# Designing a nanobody against a DnaA helix-turn-helix

The target is the DnaA protein helix-turn-helix from Pedobacter.

Target sequence: MKNIKEYKSIKTYTADLQLSRLELITDFVVYEYKIDRAELFSRTRKRVISEARRKIAFLGRMFYNISGDIIAKYLHVNNEWICQLIYTAWDYVSVDKEYYEEIQKLMVKLQMYHNVTLKPLI

Starting nanobody, numbered sequentially along the chain: QVQLVESGGGLVQAGGSLRLSCVVSGSTSGAKMMGWYRQAPGKQRELVAAIFKGGFTLYVDSVKGRFTISKDNAKKTVYLQMNSLKPEDTADYFCNLRRGPSSDDEVWGQGTQVTVSS

All structures and binding effects described here are computed predictions, and none has been measured.

## The CDR3 loop

What happens when the starting nanobody, our current lead, takes methionine in place of Arg99 and valine in place of Ser103, both in CDR3? Predicted affinity is about the same, and neither change is kept. Methionine, like arginine, only grazes the target's Tyr87 and Trp90. Valine trades serine's faint contact with the target's Arg61 for packing against Ser67, with no net gain for the pair.

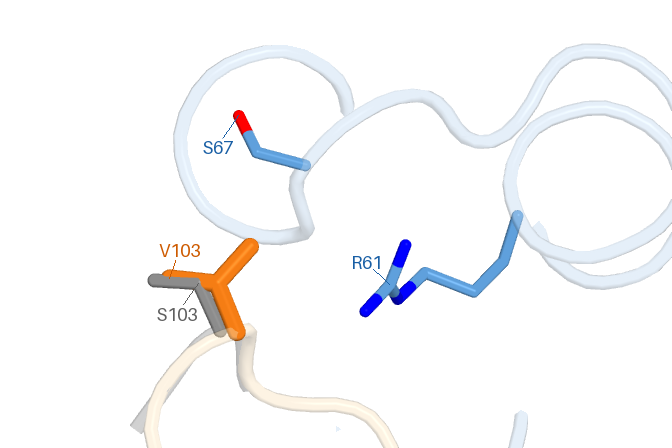
Valine in place of Ser103 near the target's Arg61 and Ser67, with the old side chain gray, the new one orange and target residues blue. Each close-up shows one of several predicted models, with close polar atoms joined by dashes; only those that persist from model to model count as bonds in the text.

How does the nanobody fare with leucine in place of Tyr59 in CDR2 and isoleucine in place of Pro101 in CDR3? Predicted affinity is much lower, and no reliable pose emerges. Tyr59 only brushes the target's Gln104 and Met107, whereas Pro101 packs against Cys83, Ile86 and Tyr87 and hydrogen-bonds through its backbone to Arg61. Proline has more to lose, but this design cannot separate the two changes.

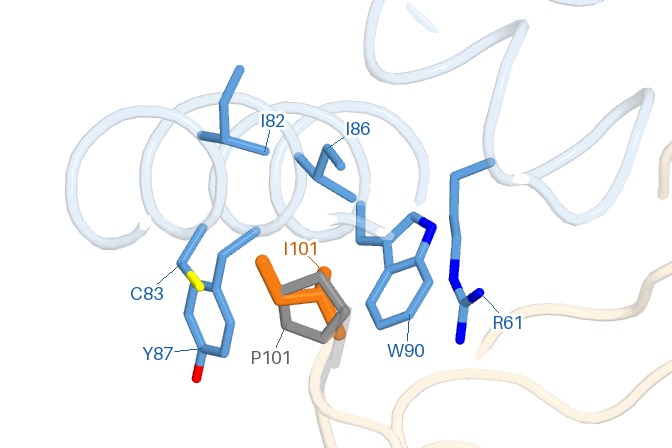
Isoleucine in place of Pro101, with the target's Arg61, Cys83, Ile86 and Tyr87.

What about serine in place of Pro101, on its own? Predicted affinity is lower, and the binder's placement becomes uncertain. Serine is small, polar and more flexible, so it probably gives up both the ring's packing against the target's Cys83, Ile86 and Tyr87 and its restraint on the loop.

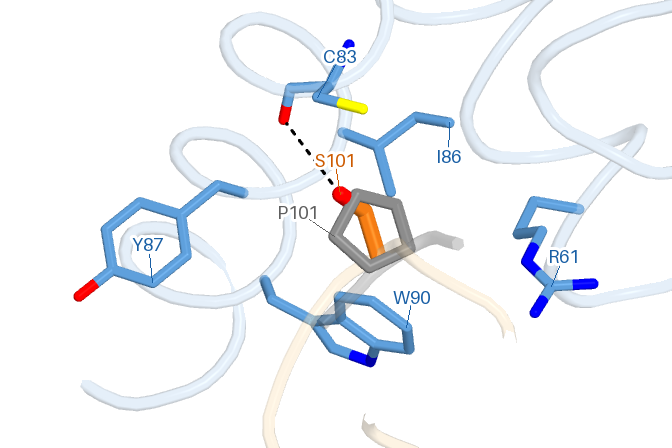
Serine in place of Pro101, beside the target's Cys83, Ile86 and Tyr87.

And methionine in place of Pro101? This design also has lower predicted affinity and no dependable pose. Methionine offers nonpolar surface to the same target patch, so hydrophobicity alone seems insufficient. The proline's compact, rigid shape probably matters.

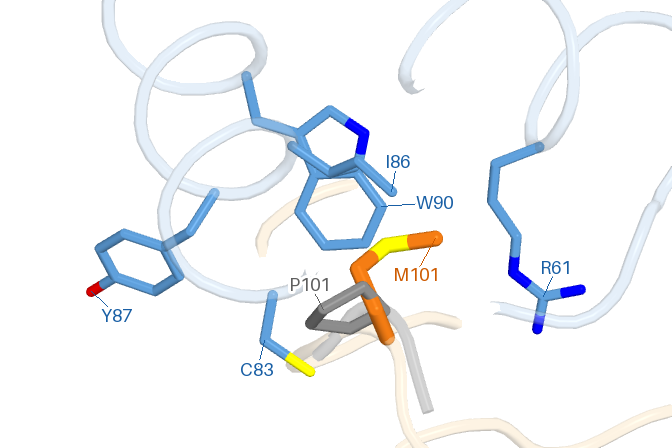
Methionine in place of Pro101, near the target's Ile86, Tyr87 and Trp90.

## Around the target's Tyr87 and Trp90

What follows from tryptophan in place of Phe52 in CDR2, together with aspartate in place of Glu106 in CDR3? Predicted affinity is far lower, with no trustworthy pose. In the current lead, Phe52 sits against the target's Phe58, Trp90 and Val93, and Glu106 forms a salt bridge with its Arg61. The larger ring may crowd that hydrophobic cluster, though the shorter acid cannot be ruled out here.

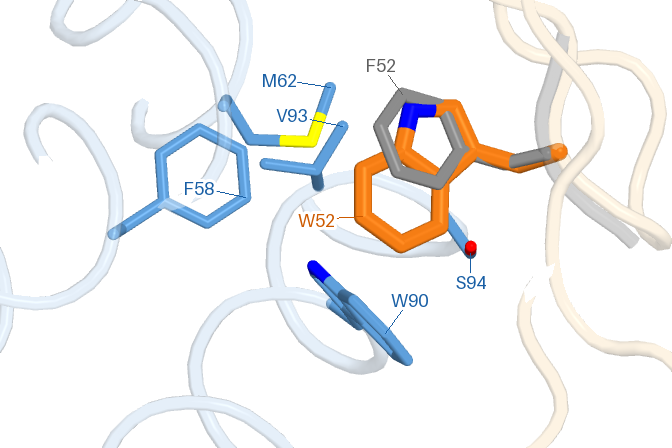
Tryptophan in place of Phe52, laid onto the earlier pose, with the target's Phe58, Trp90 and Val93.

How does CDR1 respond to isoleucine in place of Lys32? The design comes out with much lower predicted affinity and cannot be placed confidently. Lysine does two jobs: its carbon chain lies against the target's Tyr87 and Trp90, and its charged tip pairs with Asp91. Isoleucine is shorter and uncharged, so losing that salt bridge is a likely contributor.

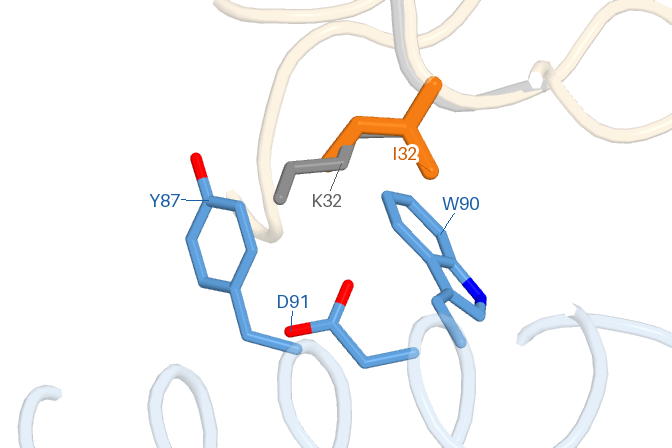
Isoleucine in place of Lys32, laid onto the earlier pose, with the target's Tyr87, Trp90 and Asp91.

What does tyrosine in place of Pro101 do in CDR3? Predicted affinity is lower, so the starting nanobody remains the current lead. Tyrosine keeps the backbone hydrogen bond to the target's Arg61 and the packing on Cys83 and Ile86, and it reaches Gly68, Asn79 and Ile82 while leaving Tyr87. The wider reach apparently does not make up for proline's fit.

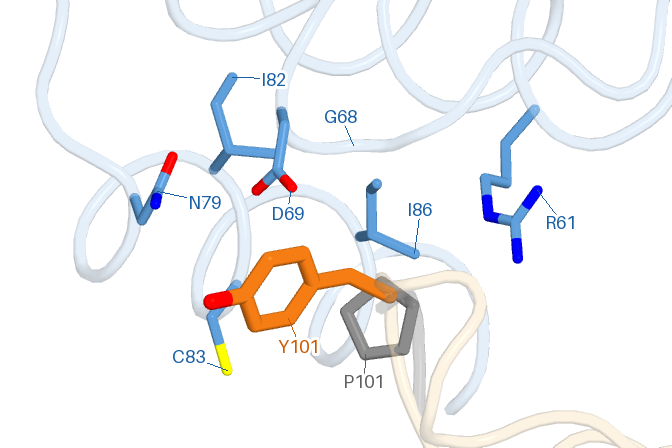
Tyrosine in place of Pro101, among the target's Gly68, Asn79, Ile82, Cys83 and Ile86.

## CDR2 beside the target's Val93

What is the effect of asparagine in place of Phe56 in CDR2? Predicted affinity is much higher, and this design becomes the current lead. Phenylalanine rests on the target's Ser94 and Val95, whereas asparagine hydrogen-bonds to the backbone of Val93 and packs against the target's Tyr100. The binder's Val60 also gains contact with the target's Gln111. Backbone carbonyls near a helix end often lack partners, which may explain why a small amide suits this spot.

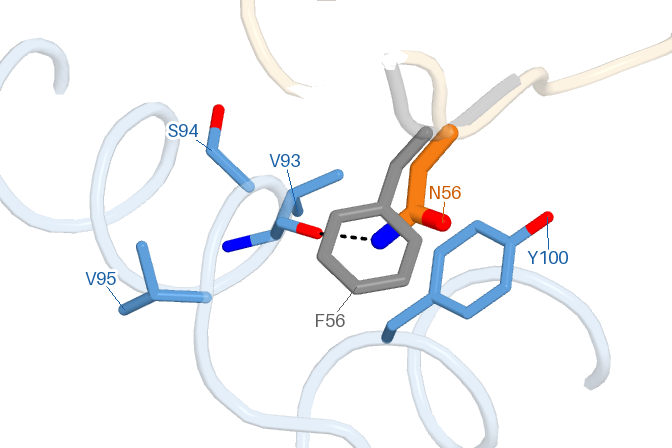
Asparagine in place of Phe56, with the target's Val93, Ser94, Val95 and Tyr100.

## CDR1 and CDR3

Where do glycine in place of Lys32 in CDR1 and asparagine in place of Ser102 in CDR3 leave the design? Its predicted affinity is lower than the current lead's. Glycine loses the salt bridge to the target's Asp91 and the packing on Tyr87, and scarcely reaches Trp90. Asn102 makes only glancing contacts, and the binder's Ser62 loses a hydrogen bond to the target's Gln111. This fits a need for lysine, although the changes are not tested separately.

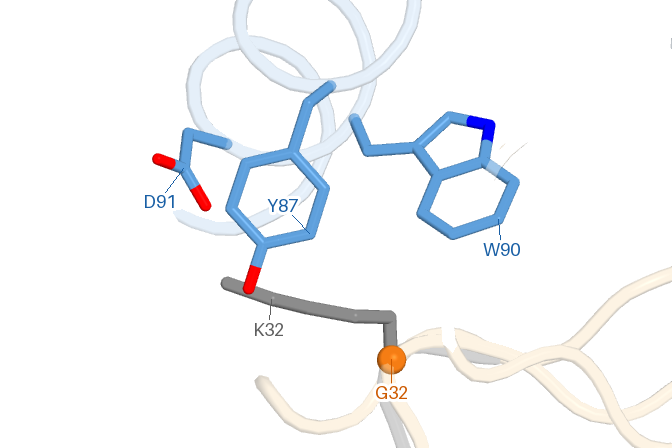
Glycine in place of Lys32, near the target's Tyr87, Trp90 and Asp91.

What comes of glycine in place of Asp105 in CDR3? The result is lower predicted affinity. Neither residue touches the target consistently, so the contacts do not explain it. Glycine may loosen the loop.

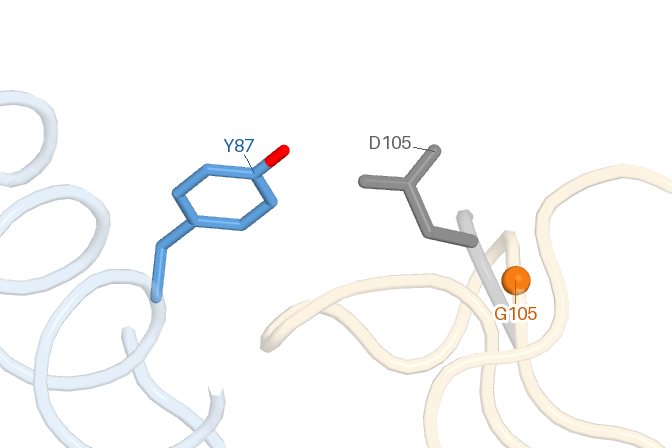
Glycine in place of Asp105, shown with the target's Tyr87.

And serine in place of Gly100, in the same loop? Predicted affinity is higher, and the serine joins Asn56 in the current lead. Glycine only skims the target's Tyr87 and Trp90, while serine packs against Tyr87. Elsewhere, the binder's Leu47 and Lys64 gain contacts with the target's Met107 and Gln104, respectively. A small side chain plausibly fills a gap and steadies the loop.

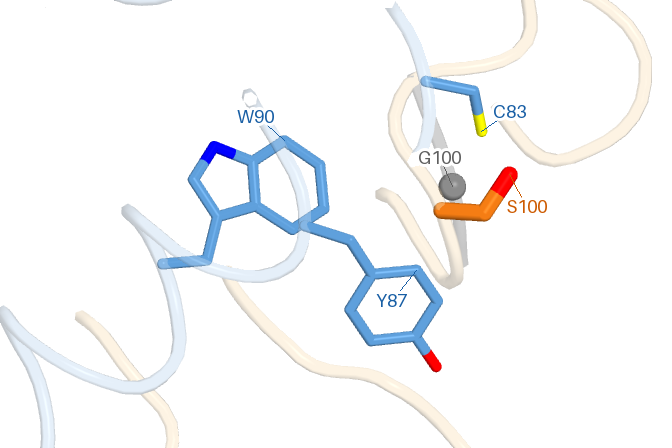
Serine in place of Gly100, with the target's Cys83, Tyr87 and Trp90.

## The CDR2 face and CDR3

How does aspartate in place of Ala50 in CDR2 turn out? Predicted affinity is far lower, and no convincing pose is found. Alanine lightly touches the target's Met62. Aspartate probably brings a charge into nonpolar surroundings, where shedding its bound water is costly.

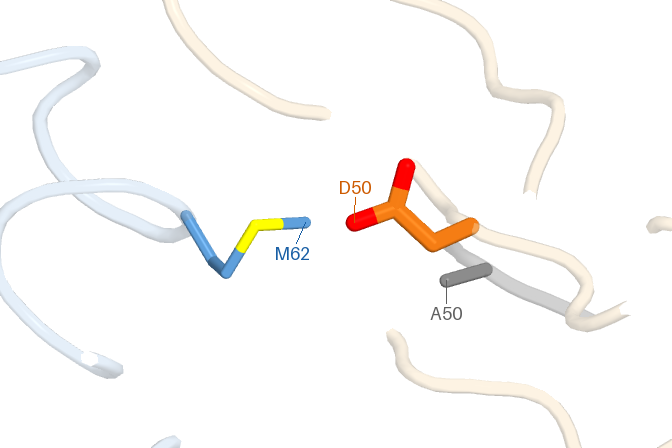
Aspartate in place of Ala50, next to the target's Met62.

What about serine in place of Thr57 in CDR2, combined with aspartate in place of Glu106 in CDR3? Predicted affinity is higher, and both changes enter the current lead. Each preserves its contact: a backbone hydrogen bond to the target's Tyr100, and the salt bridge to its Arg61. The binder's Arg98 now packs on that arginine, Ser102 hydrogen-bonds to it through the backbone, and Pro101 bonds backbone to backbone with the target's Gly68. The binder's Met33 and Pro101 lose contact with the target's Trp90.

The shorter acid may draw CDR3 closer, but neither change can be credited alone. Since Asp106 is tolerated here, Trp52 looks the likelier cause of the earlier pair's loss.

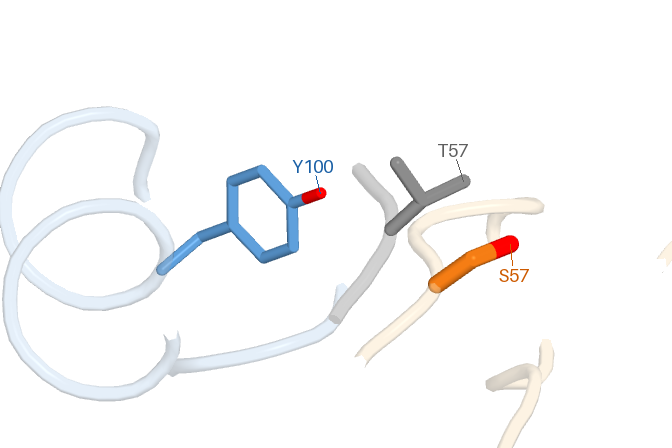
Serine in place of Thr57, beside the target's Tyr100.

What happens with asparagine in place of Phe52 in CDR2? The prediction is for much lower affinity, without a settled pose. In the current lead, the ring packs against the target's Phe58, Trp90, Val93 and Ser94. A small polar amide is unlikely to fill that largely hydrophobic site, and the tryptophan design hints that a larger ring fits poorly too.

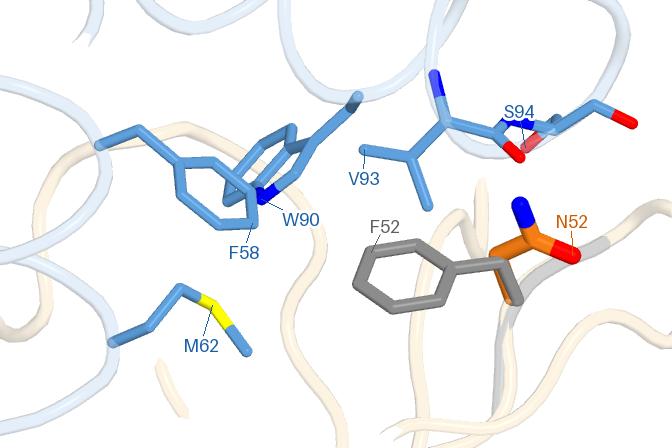
Asparagine in place of Phe52, laid onto the earlier pose, with the target's Phe58, Trp90, Val93 and Ser94.

How do leucine in place of Asn56 in CDR2 and phenylalanine in place of Ser103 in CDR3 compare with the current lead? Predicted affinity is much lower. Leucine still packs on the target's Tyr100 but loses the hydrogen bond to Val93. Phenylalanine gives up the packing and backbone hydrogen bond that Ser103 now makes with the target's Ser67. The binder's Arg98 also stops packing on the target's Arg61, and Pro101 loses its bond to the target's Gly68. Either change could be responsible.

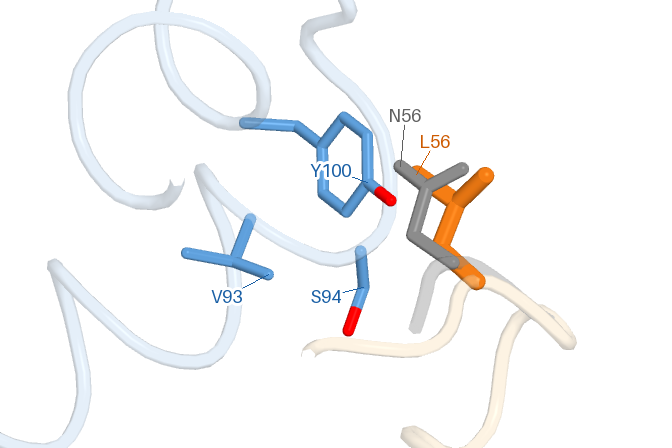
Leucine in place of Asn56, with the target's Val93, Ser94 and Tyr100.

## CDR3 beside the target's Arg61

What does lysine in place of Pro101 bring? Predicted affinity is far lower, and the pose is unresolved. Proline here combines packing on the target's Cys83, Ile86 and Tyr87 with backbone hydrogen bonds to Arg61 and Gly68. As with the other replacements, losing its shape is the likely problem, and a positive charge near that arginine may add to it.

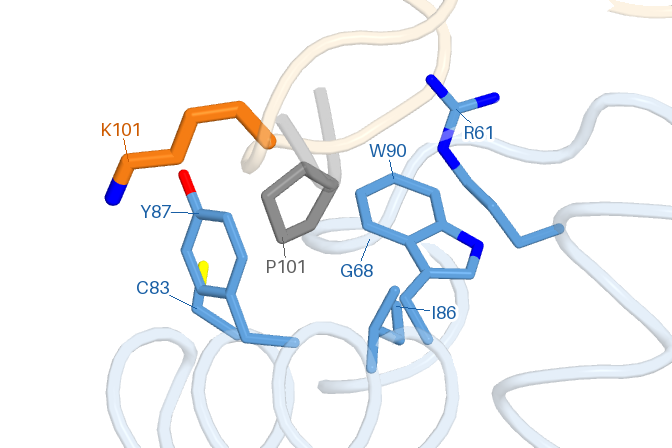
Lysine in place of Pro101, laid onto the earlier pose, with the target's Arg61, Gly68, Ile86 and Tyr87.

And phenylalanine in place of Ser100, together with lysine in place of Ser102? Much lower affinity is predicted, again with no reliable pose. In the current lead, both serines hydrogen-bond through their backbones to the target's Arg61. Larger side chains may keep the loop from approaching closely enough, though their separate effects are unknown.

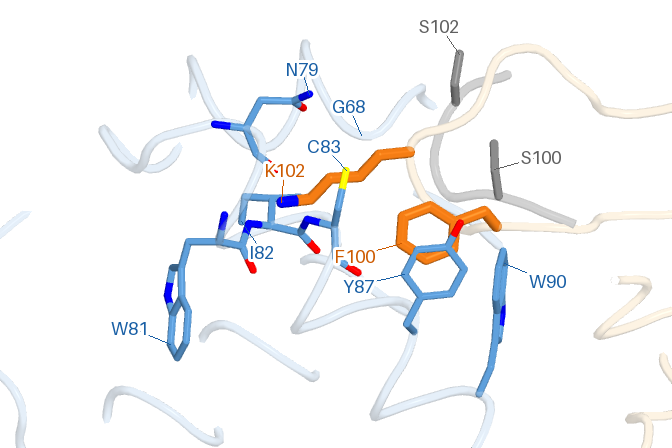
Phenylalanine in place of Ser100 and lysine in place of Ser102, laid onto the earlier pose, near the target's Ile82, Cys83 and Tyr87.

## CDR2 beside the target's Tyr100

What is the effect of tryptophan in place of Asn56? Predicted affinity is lower. Tryptophan packs against the target's Ser94, Lys97 and Tyr100, and hydrogen-bonds to the backbone of Ser94 instead of Val93. This suggests that asparagine's particular bond and small size matter more than extra surface.

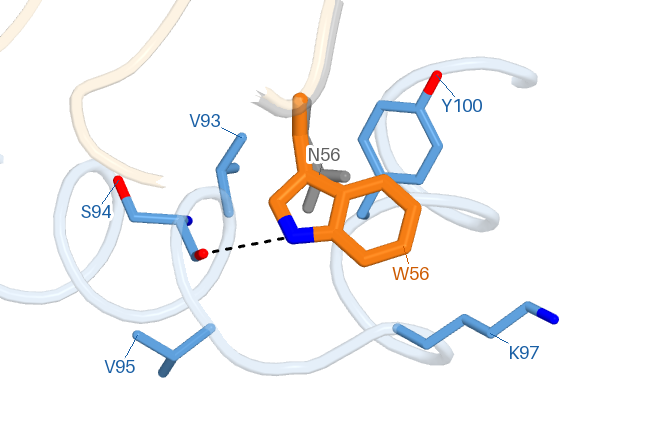
Tryptophan in place of Asn56, with the target's Val93, Ser94, Lys97 and Tyr100.

What if tryptophan in place of Asn56 comes with valine in place of Leu58, also in CDR2? Predicted affinity is lower than the current lead's, and the binder adopts a different pose. Tryptophan lies against the target's Asp96, Lys97 and Tyr100, with no hydrogen bond. Leucine reaches the target's Phe58, Tyr100, Ile103 and Gln104, but the shorter valine retains only Tyr100. Because tryptophan alone already lowers predicted affinity, valine's share is unclear.

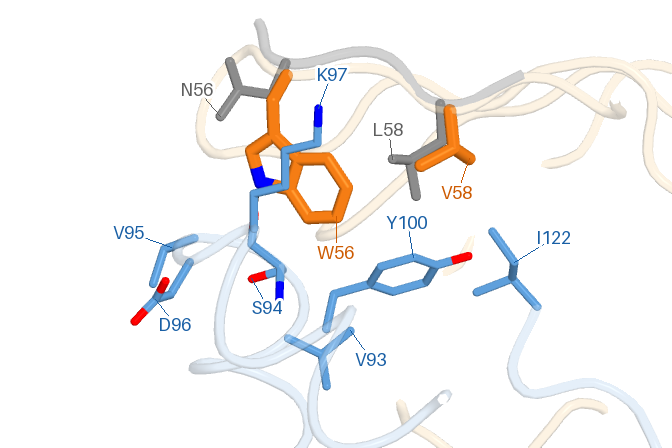
Tryptophan in place of Asn56 and valine in place of Leu58, with the old binder laid onto the new pose, near the target's Asp96, Lys97 and Tyr100.

## The whole interface

The best design carries asparagine in place of Phe56, serine in place of Thr57, serine in place of Gly100 and aspartate in place of Glu106. Its predicted affinity is much higher than the starting nanobody's, and its interface is modelled with confidence.

Final sequence: QVQLVESGGGLVQAGGSLRLSCVVSGSTSGAKMMGWYRQAPGKQRELVAAIFKGGNSLYVDSVKGRFTISKDNAKKTVYLQMNSLKPEDTADYFCNLRRSPSSDDDVWGQGTQVTVSS

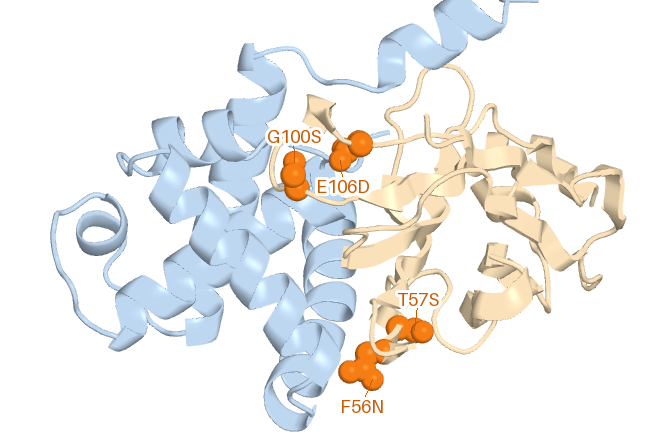
The final complex, with the target pale blue, the binder pale orange and side chains that differ from the start as orange spheres.

## What this target wants from a binder

In CDR2, the predictions favor Phe52 against the target's Phe58, Trp90 and Val93, and the small amide of Asn56 bonding to the Val93 backbone. The binder's Leu58 adds hydrophobic packing on the target's Phe58, Tyr100 and Ile103. In CDR1, they favor the long, positive Lys32, which lies along the target's Tyr87 and Trp90 to reach Asp91.

In CDR3, they favor a rigid Pro101 flanked by small serines, all offering backbone hydrogen bonds to the target's Arg61. An acid at binder position 106 pairs with that arginine, with aspartate favored in combination with Ser57.

The predictions argue against replacing Pro101, Phe52 or Lys32, and against a negative charge at binder position 50, bulky hydrophobic residues at 56 or glycine at 105. Large side chains beside the proline also look risky, though they are tested only as a pair.